Q: The target is a type II toxin-antitoxin system HicA family toxin from Actinomycetota.

Target sequence: MRKDVREFIRRLDAAGLSVEATPGHYRVLRDGKPLRRPNGMPFMLPFSPDTVRWRRAAIVDLRKLGVDI

Starting binder: MVKELIEYIIKLLKQLKESIEKGEASEFEVYSALAYIDDEIFLLLKKKGKNETIEEAKRVIKELIKNLDKLNNKEIASTIQKLINLVEEVLKEQ

Predicted complex (target, then binder):
């Protein structure tokens, strides 16, 4: 696991979230259940080399879902 | 069942395409949705076994995810339409 991904996962944990591995990606959990976007899709963390770009956007989306991060 | 999974994947792709065309999806939302759909296509491949159309859909979505930051919304929507067409072809094989 890349260092920047590991650091982001620790930040999620501090916000009361966890992650679980999928075959190709990660899925964010809240209270042991998949955190879902308003459209019903699970909140995924895709593999991406550009972690800085997607991290900031992910935090914005998490705040919209009511996560204190 | 296989048919329901195929129909679900088509539904997700169509919803994502529509959101992108309306300008309602951020880059990360597109990444996140494609990652989920990628996992669902992988599950479909495992359930169907060897299938050239599903394997092509898997290649297309992996390349889309890889190059997402290099594409504009029209290009992303066009590629998603290609994915829809491929998965609809699989549905017709049922």
């Amino acid at each position: 696991m890349r260092k920047d991904v590991r650091e982001f996962i620790r930040r999620l944990d501090a916000a009361g979230l966890s992650v679980e591995a999928t075959p190709g990606h990660y899925r964010v959990l809240r209270d042991g259940k998949p955190l879902r976007r308003p459209n019903g899709m699970p909140f995924m963390l895709p593999f991406s080399p550009d972690t800085v770009r997607w991290r900031r956007a992910a935090i914005v989306d998490l705040r919209k879902l009511g996560v204190d991060i | 069942m296989v048919k329901e999974l195929i129909e679900y994947i088509i539904k997700l792709l169509k919803q994502l395409k529509e959101s992108i065309e309306k300008g309602e999806a951020s880059e990360f939302e597109v990444y996140s949705a494609l990652a989920y759909i990628d996992d669902e296509i992988f599950l479909l491949l495992k359930k169907k076994g060897k299938n050239e159309t599903i394997e092509e859909a898997k290649r297309v979505i992996k390349e889309l995810i890889k190059n997402l930051d290099k594409l504009n919304n029209k290009e992303i929507a066009s590629t998603i339409q290609k994915l829809i067409n491929l998965v609809e072809e699989v549905l017709k094989e049922q």

A: Every structure and every effect on binding here comes from computation, not experiment.

Q: Do the binder mutations p.Leu12Arg, p.Ala35Val and p.Asp69Ala together strengthen or weaken the predicted complex?

A: They weaken it greatly, leaving no reliable binding mode. In the starting binder, Leu12 on helix 1 rests against target Met41, Ala35 on helix 2 meets target His25, Met44 and Pro46, and Asp69 on helix 3 forms a salt bridge with target Arg53. Any of the changes could be responsible. The start remains the reference, the best design so far.

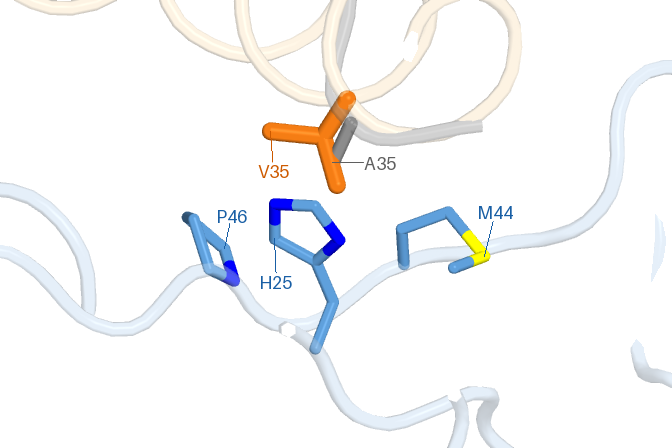
Binder p.Ala35Val beside target His25, Met44 and Pro46, with the old side chain gray, the new one orange and target residues blue. Here and below, any dashes link polar atoms that lie close in one sampled model; only those that persist from model to model count as bonds in the text.

Q: Gain, loss or no change from p.Leu12Ala alone?

A: A predicted loss. Alanine hardly reaches target Met41, and binder Ala33 loses its contact with that methionine too. Leucine's longer side chain probably helps enclose this nonpolar group, so Leu12 stays.

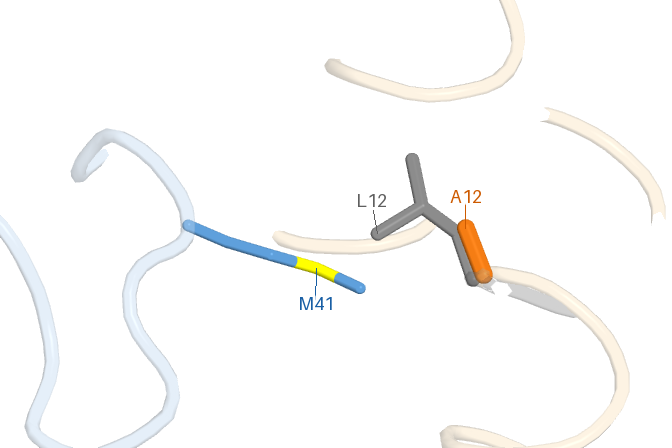
Binder p.Leu12Ala beside target Met41.

Q: Should I prioritize p.Lys58Leu when choosing which binders to make?

A: No particular reason; predicted binding is essentially unchanged. Neither side chain at this helix 3 position keeps contact with the target, and the mutation is not kept.

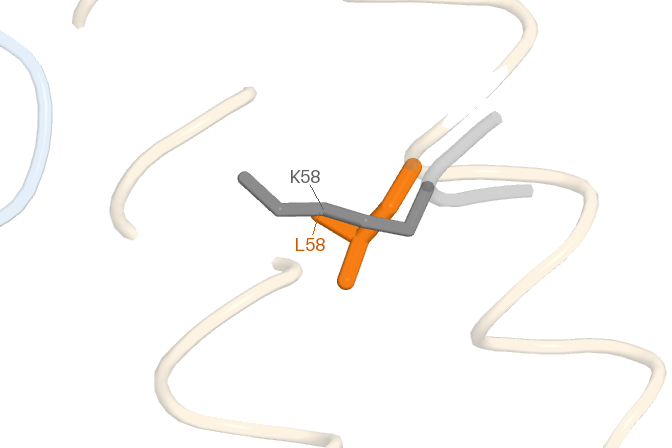
Binder p.Lys58Leu, with no target residue near enough to show.

Q: Do p.Leu12Met, p.Ala35Leu and p.Asp38Val strengthen or weaken the complex?

A: They weaken it sharply in the prediction. Binder Met12 still meets target Met41, while Leu35 adds target Leu45 and a backbone hydrogen bond to target His25. But Val38 loses the aspartate's hydrogen bond to His25. Farther along helix 2, binder Asp39 trades its bond to the target Gly24 backbone for one to His25, and binder Phe42 leaves target Pro23. Disturbing this loop's contacts may be the cost, though no mutation is isolated. The reference stands.

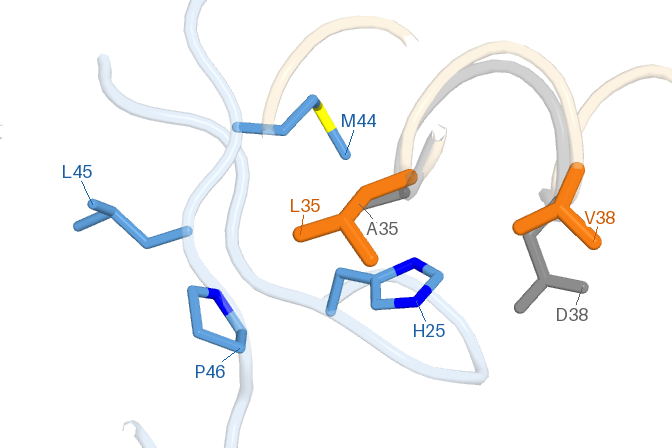
Binder p.Ala35Leu and p.Asp38Val with target His25, Met44, Leu45 and Pro46.

Q: Gain, loss or no change from p.Phe28Leu, p.Ser32Gln and p.Ala35Ile?

A: A large predicted loss, with no dependable placement of the binder. Its Phe28, on helix 2, sits among target Arg37, Phe43, Leu45, Trp54, Ala57 and Ala58, and its Ser32 hydrogen-bonds to target Arg37 and the Met44 backbone. Leucine may underfill that pocket, and glutamine or branched isoleucine may crowd the interface. None is kept.

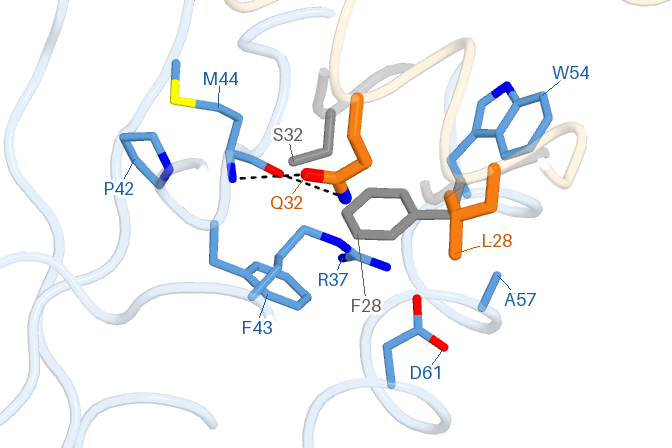
Binder p.Phe28Leu and p.Ser32Gln near target Arg37, Phe43, Met44 and Trp54.

Q: Should I prioritize p.Phe28Tyr with p.Val87Met?

A: Yes, prioritize the pair; predicted binding rises. Binder Tyr28 gives up target Arg37 and Leu45 but stays against Phe43, Trp54, Ala57 and Ala58, and gains a hydrogen bond to the target Met44 backbone. Position 87, on helix 4, has no lasting target contact either way. A ring that fills the pocket while also offering a hydroxyl is the likelier cause, though it is not tested alone. Both mutations enter the reference.

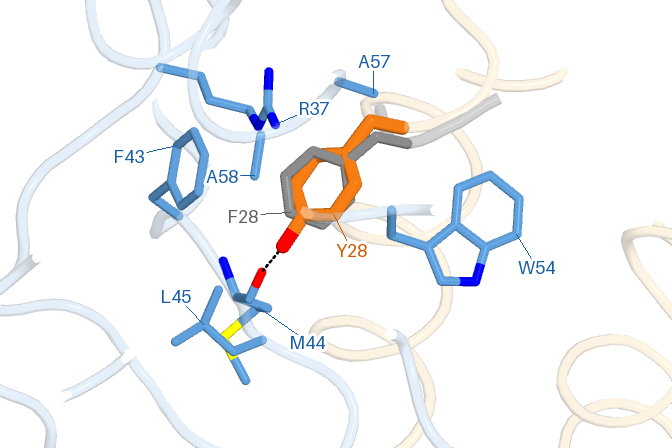
Binder p.Phe28Tyr among target Phe43, Met44, Trp54, Ala57 and Ala58.

Q: Do p.Glu27Lys, p.Ser32Gly and p.Asp39Glu strengthen or weaken the complex?

A: They weaken it severely, and the predicted arrangement becomes uncertain. In the reference, binder Ser32 bonds to the target Met44 backbone, and binder Asp39 to target Thr22 and the Gly24 backbone. Glycine removes a hydroxyl and can loosen a helix, glutamate may overshoot the loop, and lysine puts positive charge near target Arg53. These possibilities cannot be separated, and all are dropped.

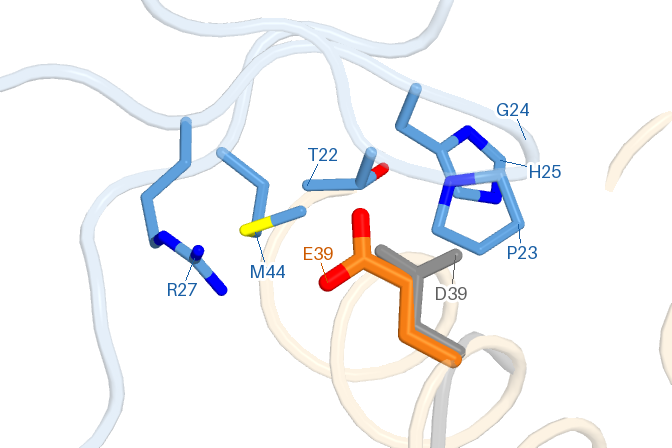
Binder p.Asp39Glu, overlaid on the reference pose, near target Thr22, Pro23, Gly24 and His25.

Q: Gain, loss or no change from p.Phe42Trp?

A: No real change is predicted. Either ring, late in helix 2, lies against target Pro23, and binder Tyr31 picks up target Leu45. Phenylalanine apparently covers the proline well enough, and it stays.

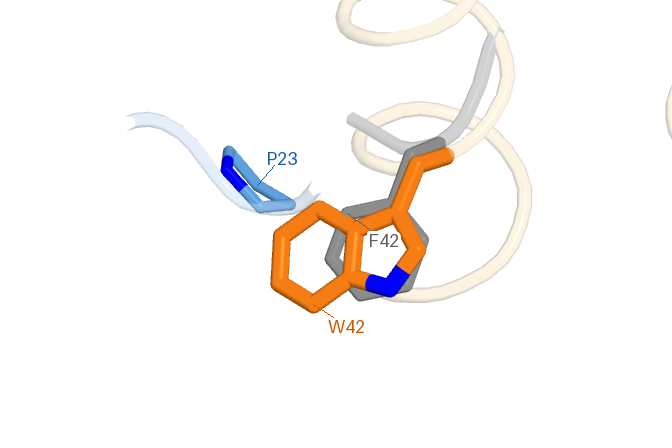
Binder p.Phe42Trp beside target Pro23.

Q: Should I prioritize p.Ala35Asp?

A: No, deprioritize it; predicted binding falls steeply and no trustworthy complex emerges. Binder Ala35 lies against target His25 and Met44. Aspartate there probably buries a charge on a largely nonpolar surface, close to the binder's own Asp38 and Asp39.

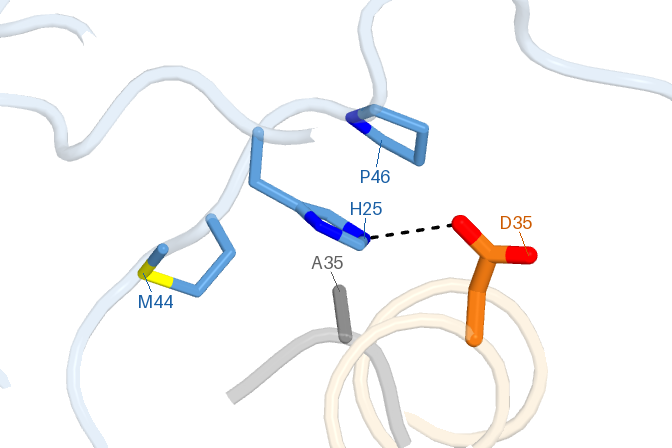
Binder p.Ala35Asp with target His25, Met44 and Pro46.

Q: Does p.Ala35Phe strengthen or weaken the complex?

A: It does neither appreciably in the prediction. The ring extends to target Leu45 and Pro46, and the residue's backbone bonds to target His25. Meanwhile, binder Tyr31 loses Pro46, and binder Asp39 replaces Asp38 in bonding to His25. There is room for a large nonpolar group, but gains and losses may cancel. The reference keeps alanine.

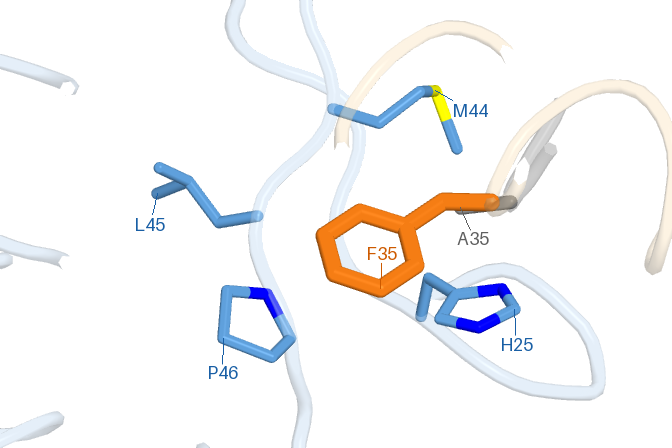
Binder p.Ala35Phe with target His25, Met44, Leu45 and Pro46.

Q: Gain, loss or no change from p.Glu29Tyr, p.Tyr36Thr and p.Phe42Met?

A: A predicted loss. Binder Tyr29 keeps target Arg37, reaches target Met41 and bonds to target Asn39. Binder Met42 still meets target Pro23, and binder Tyr31 gains hydrogen bonds. However, binder Thr36 retains only target Pro42, where tyrosine also covered Met41 and Met44, and binder Tyr28 slips off target Trp54. The lost aromatic contacts plausibly outweigh the new ones, though the blame cannot be assigned. The reference is unchanged.

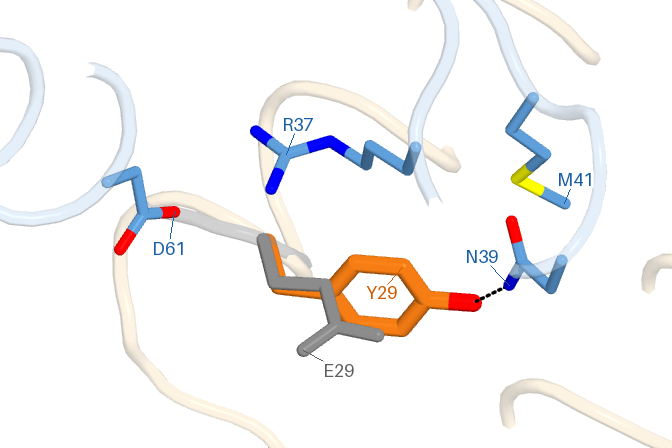
Binder p.Glu29Tyr near target Arg37, Asn39, Met41 and Asp61.

Q: Should I prioritize p.Glu27Ile, p.Tyr28Ile and p.Phe42Trp together?

A: No, deprioritize them; predicted binding drops a long way. Binder Ile27 sits more firmly against target Trp54, but Ile28 loses target Phe43, Ala58 and the bond to the Met44 backbone. Binder Tyr36 also leaves Met44. Since p.Phe42Trp is neutral alone, suspicion falls on the other mutations, especially the removal of the ring at 28.

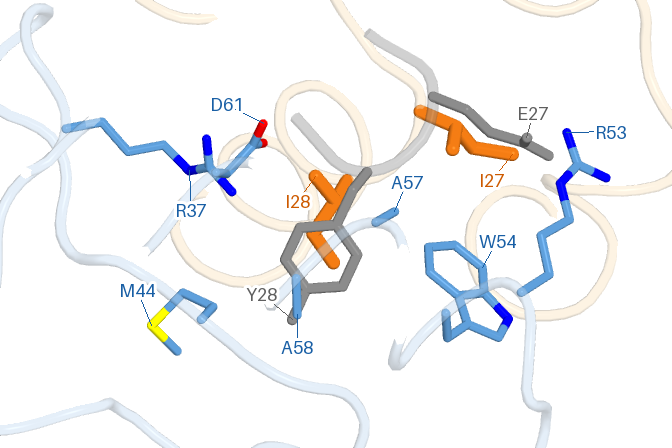
Binder p.Tyr28Ile and p.Glu27Ile near target Met44, Arg53, Trp54, Ala57 and Ala58.

Q: Do p.Tyr28Lys, p.Ala35Met and p.Ile65Val strengthen or weaken the complex?

A: They weaken it greatly, with no convincing predicted fit. Lysine brings a charge to the pocket lined by target Phe43 and Trp54, which makes it a likely suspect. Binder Ile65, on helix 3, only grazes target His25 in the reference, and the effect of Met35 cannot be read from this trial. None is kept.

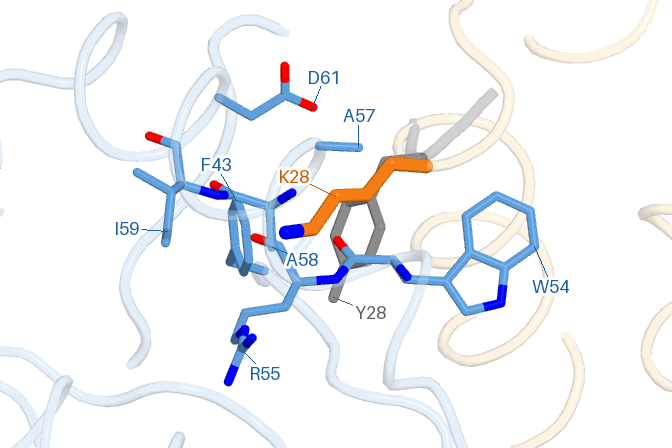
Binder p.Tyr28Lys, overlaid on the reference pose, near target Phe43, Trp54, Ala57 and Ala58.

Q: Gain, loss or no change from p.Met1Ser, p.Ala35Met and p.Lys92Ala?

A: A predicted gain. Binder Met35 spans target His25, Met44, Leu45 and Pro46, and its backbone bonds to His25. Binder Asp39 also bonds to that histidine, while Asp38 now simply leans against it. Positions 1 and 92, near the chain ends, make no sustained target contact. A flexible nonpolar chain filling the site is therefore the likeliest explanation, although it is not isolated and phenylalanine makes similar contacts without a gain. All three mutations join the reference.

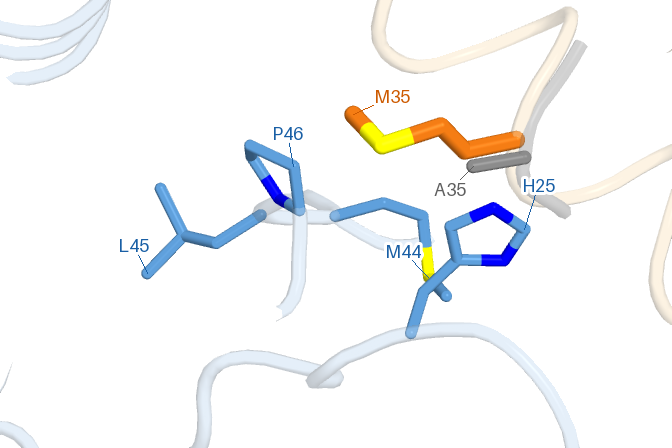
Binder p.Ala35Met with target His25, Met44, Leu45 and Pro46.

Q: Should I prioritize p.Met35Leu?

A: No particular reason; predicted binding stays about level. Leucine touches the same target residues but lacks the backbone bond to target His25, whose partner switches from binder Asp39 back to Asp38. Nonpolar filling seems to matter more than the exact bonding pattern. This also suggests that leucine is not the main problem in the earlier trial with p.Asp38Val. Met35 stays.

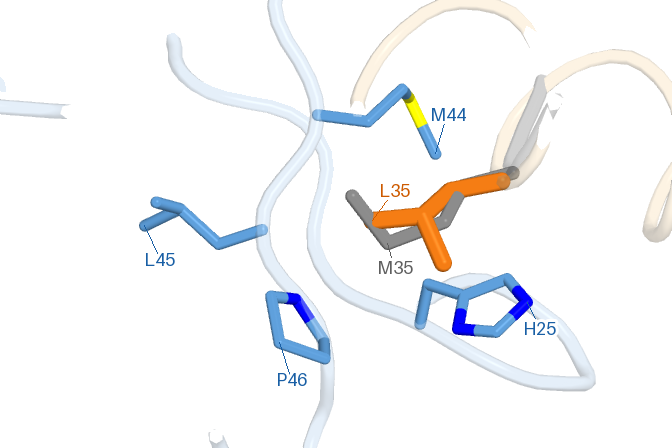
Binder p.Met35Leu with target His25, Met44, Leu45 and Pro46.

Q: Does p.Met35Leu with p.Phe42Tyr strengthen or weaken the complex?

A: Neither, as predicted binding barely moves. Leucine behaves as before, binder Tyr42 rests on target Pro23 as phenylalanine does, and binder Asp69 comes against target Arg53. The added hydroxyl finds no target partner, and the reference stands.

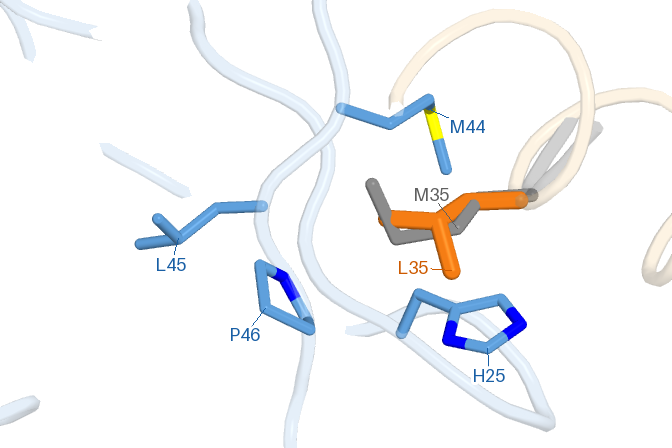
Binder p.Met35Leu beside target His25, Met44, Leu45 and Pro46.

Q: Gain, loss or no change from p.Glu29Ser?

A: A predicted gain. Binder Glu29, on helix 2, lies against target Arg37. Serine only brushes Arg37 and target Asp61, while binder Ser32 settles against the arginine. Glu29 is close to Asp61 in the starting complex, so removing it may relieve repulsion as well as make room. Tyrosine also removes that charge, but it is bulky and comes with other mutations in its trial. Ser29 enters the reference.

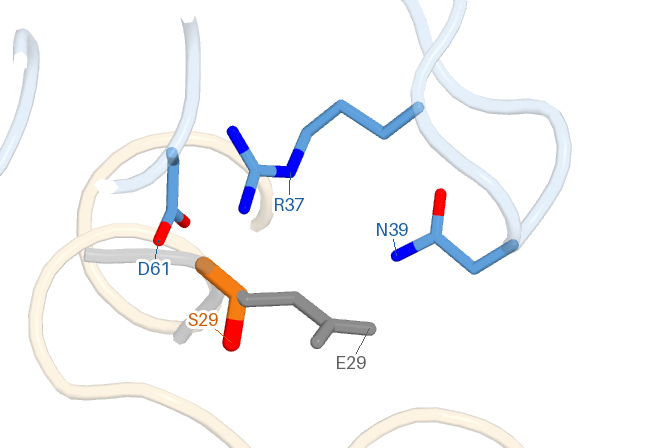
Binder p.Glu29Ser near target Arg37, Asn39 and Asp61.

Q: Should I prioritize p.Ser26Lys with p.Tyr28Lys?

A: No, deprioritize them; predicted binding falls heavily and the binder finds no reliable position. Its Ser26, in the loop before helix 2, hydrogen-bonds to target Asp61 in the reference. Lysine could in principle pair with that acid, but any benefit is probably swamped by putting a charge in place of the Tyr28 ring. Neither is kept.

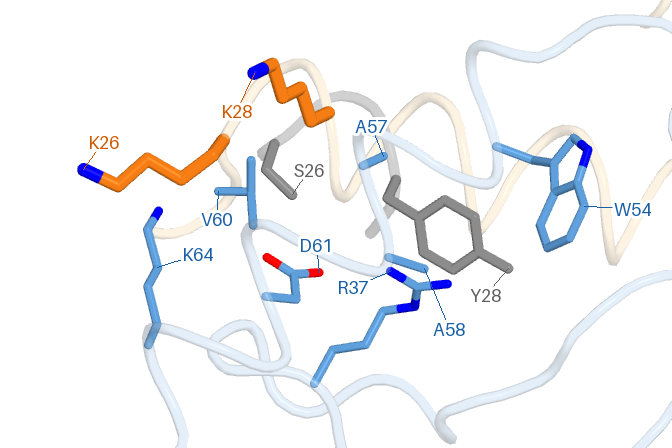
Binder p.Tyr28Lys and p.Ser26Lys near target Arg37, Trp54, Ala57 and Asp61.

Q: Which design comes out best overall?

A: The one carrying p.Met1Ser, p.Phe28Tyr, p.Glu29Ser, p.Ala35Met, p.Val87Met and p.Lys92Ala. It is predicted to bind far better than the start, with a confidently modelled interface.

Final binder: SVKELIEYIIKLLKQLKESIEKGEASEYSVYSALMYIDDEIFLLLKKKGKNETIEEAKRVIKELIKNLDKLNNKEIASTIQKLINLMEEVLAEQ

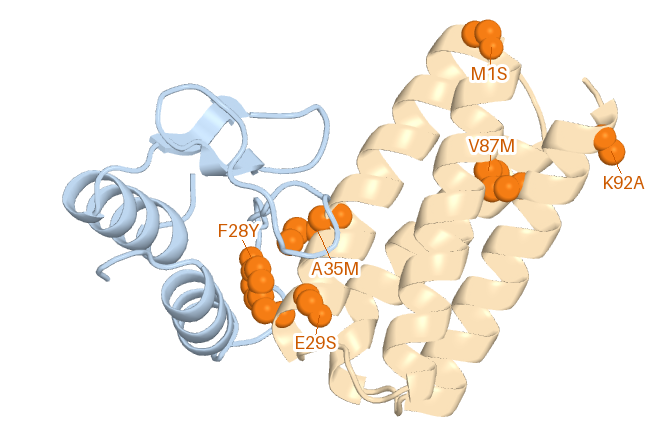
The whole final complex, with the target pale blue, the binder pale orange and side chains that differ from the start as orange spheres.

Q: What does this target want from a binder?

A: The predictions favor an interface carried by binder helix 2. Position 28 suits an aromatic ring against target Phe43 and Trp54, probably best a tyrosine that also bonds to the Met44 backbone. Position 35 suits methionine or leucine across target His25, Met44, Leu45 and Pro46. Position 29 favors small, uncharged serine over glutamate. Binder Leu12 and Tyr36 cover target Met41, and phenylalanine, tyrosine or tryptophan at 42 serves about equally against target Pro23.

The best model also keeps binder Ser26 bonded to target Asp61, Glu27 paired with target Arg53, Ser32 bonded to the target backbone, and Asp38 and Asp39 against the target loop from Thr22 to His25. These are worth preserving, though none is tested alone.

The predictions argue directly against aspartate at 35 and alanine at 12. From combined mutations only, they also discourage nonaromatic residues at 28, valine or isoleucine at 35, and shrinking Tyr36.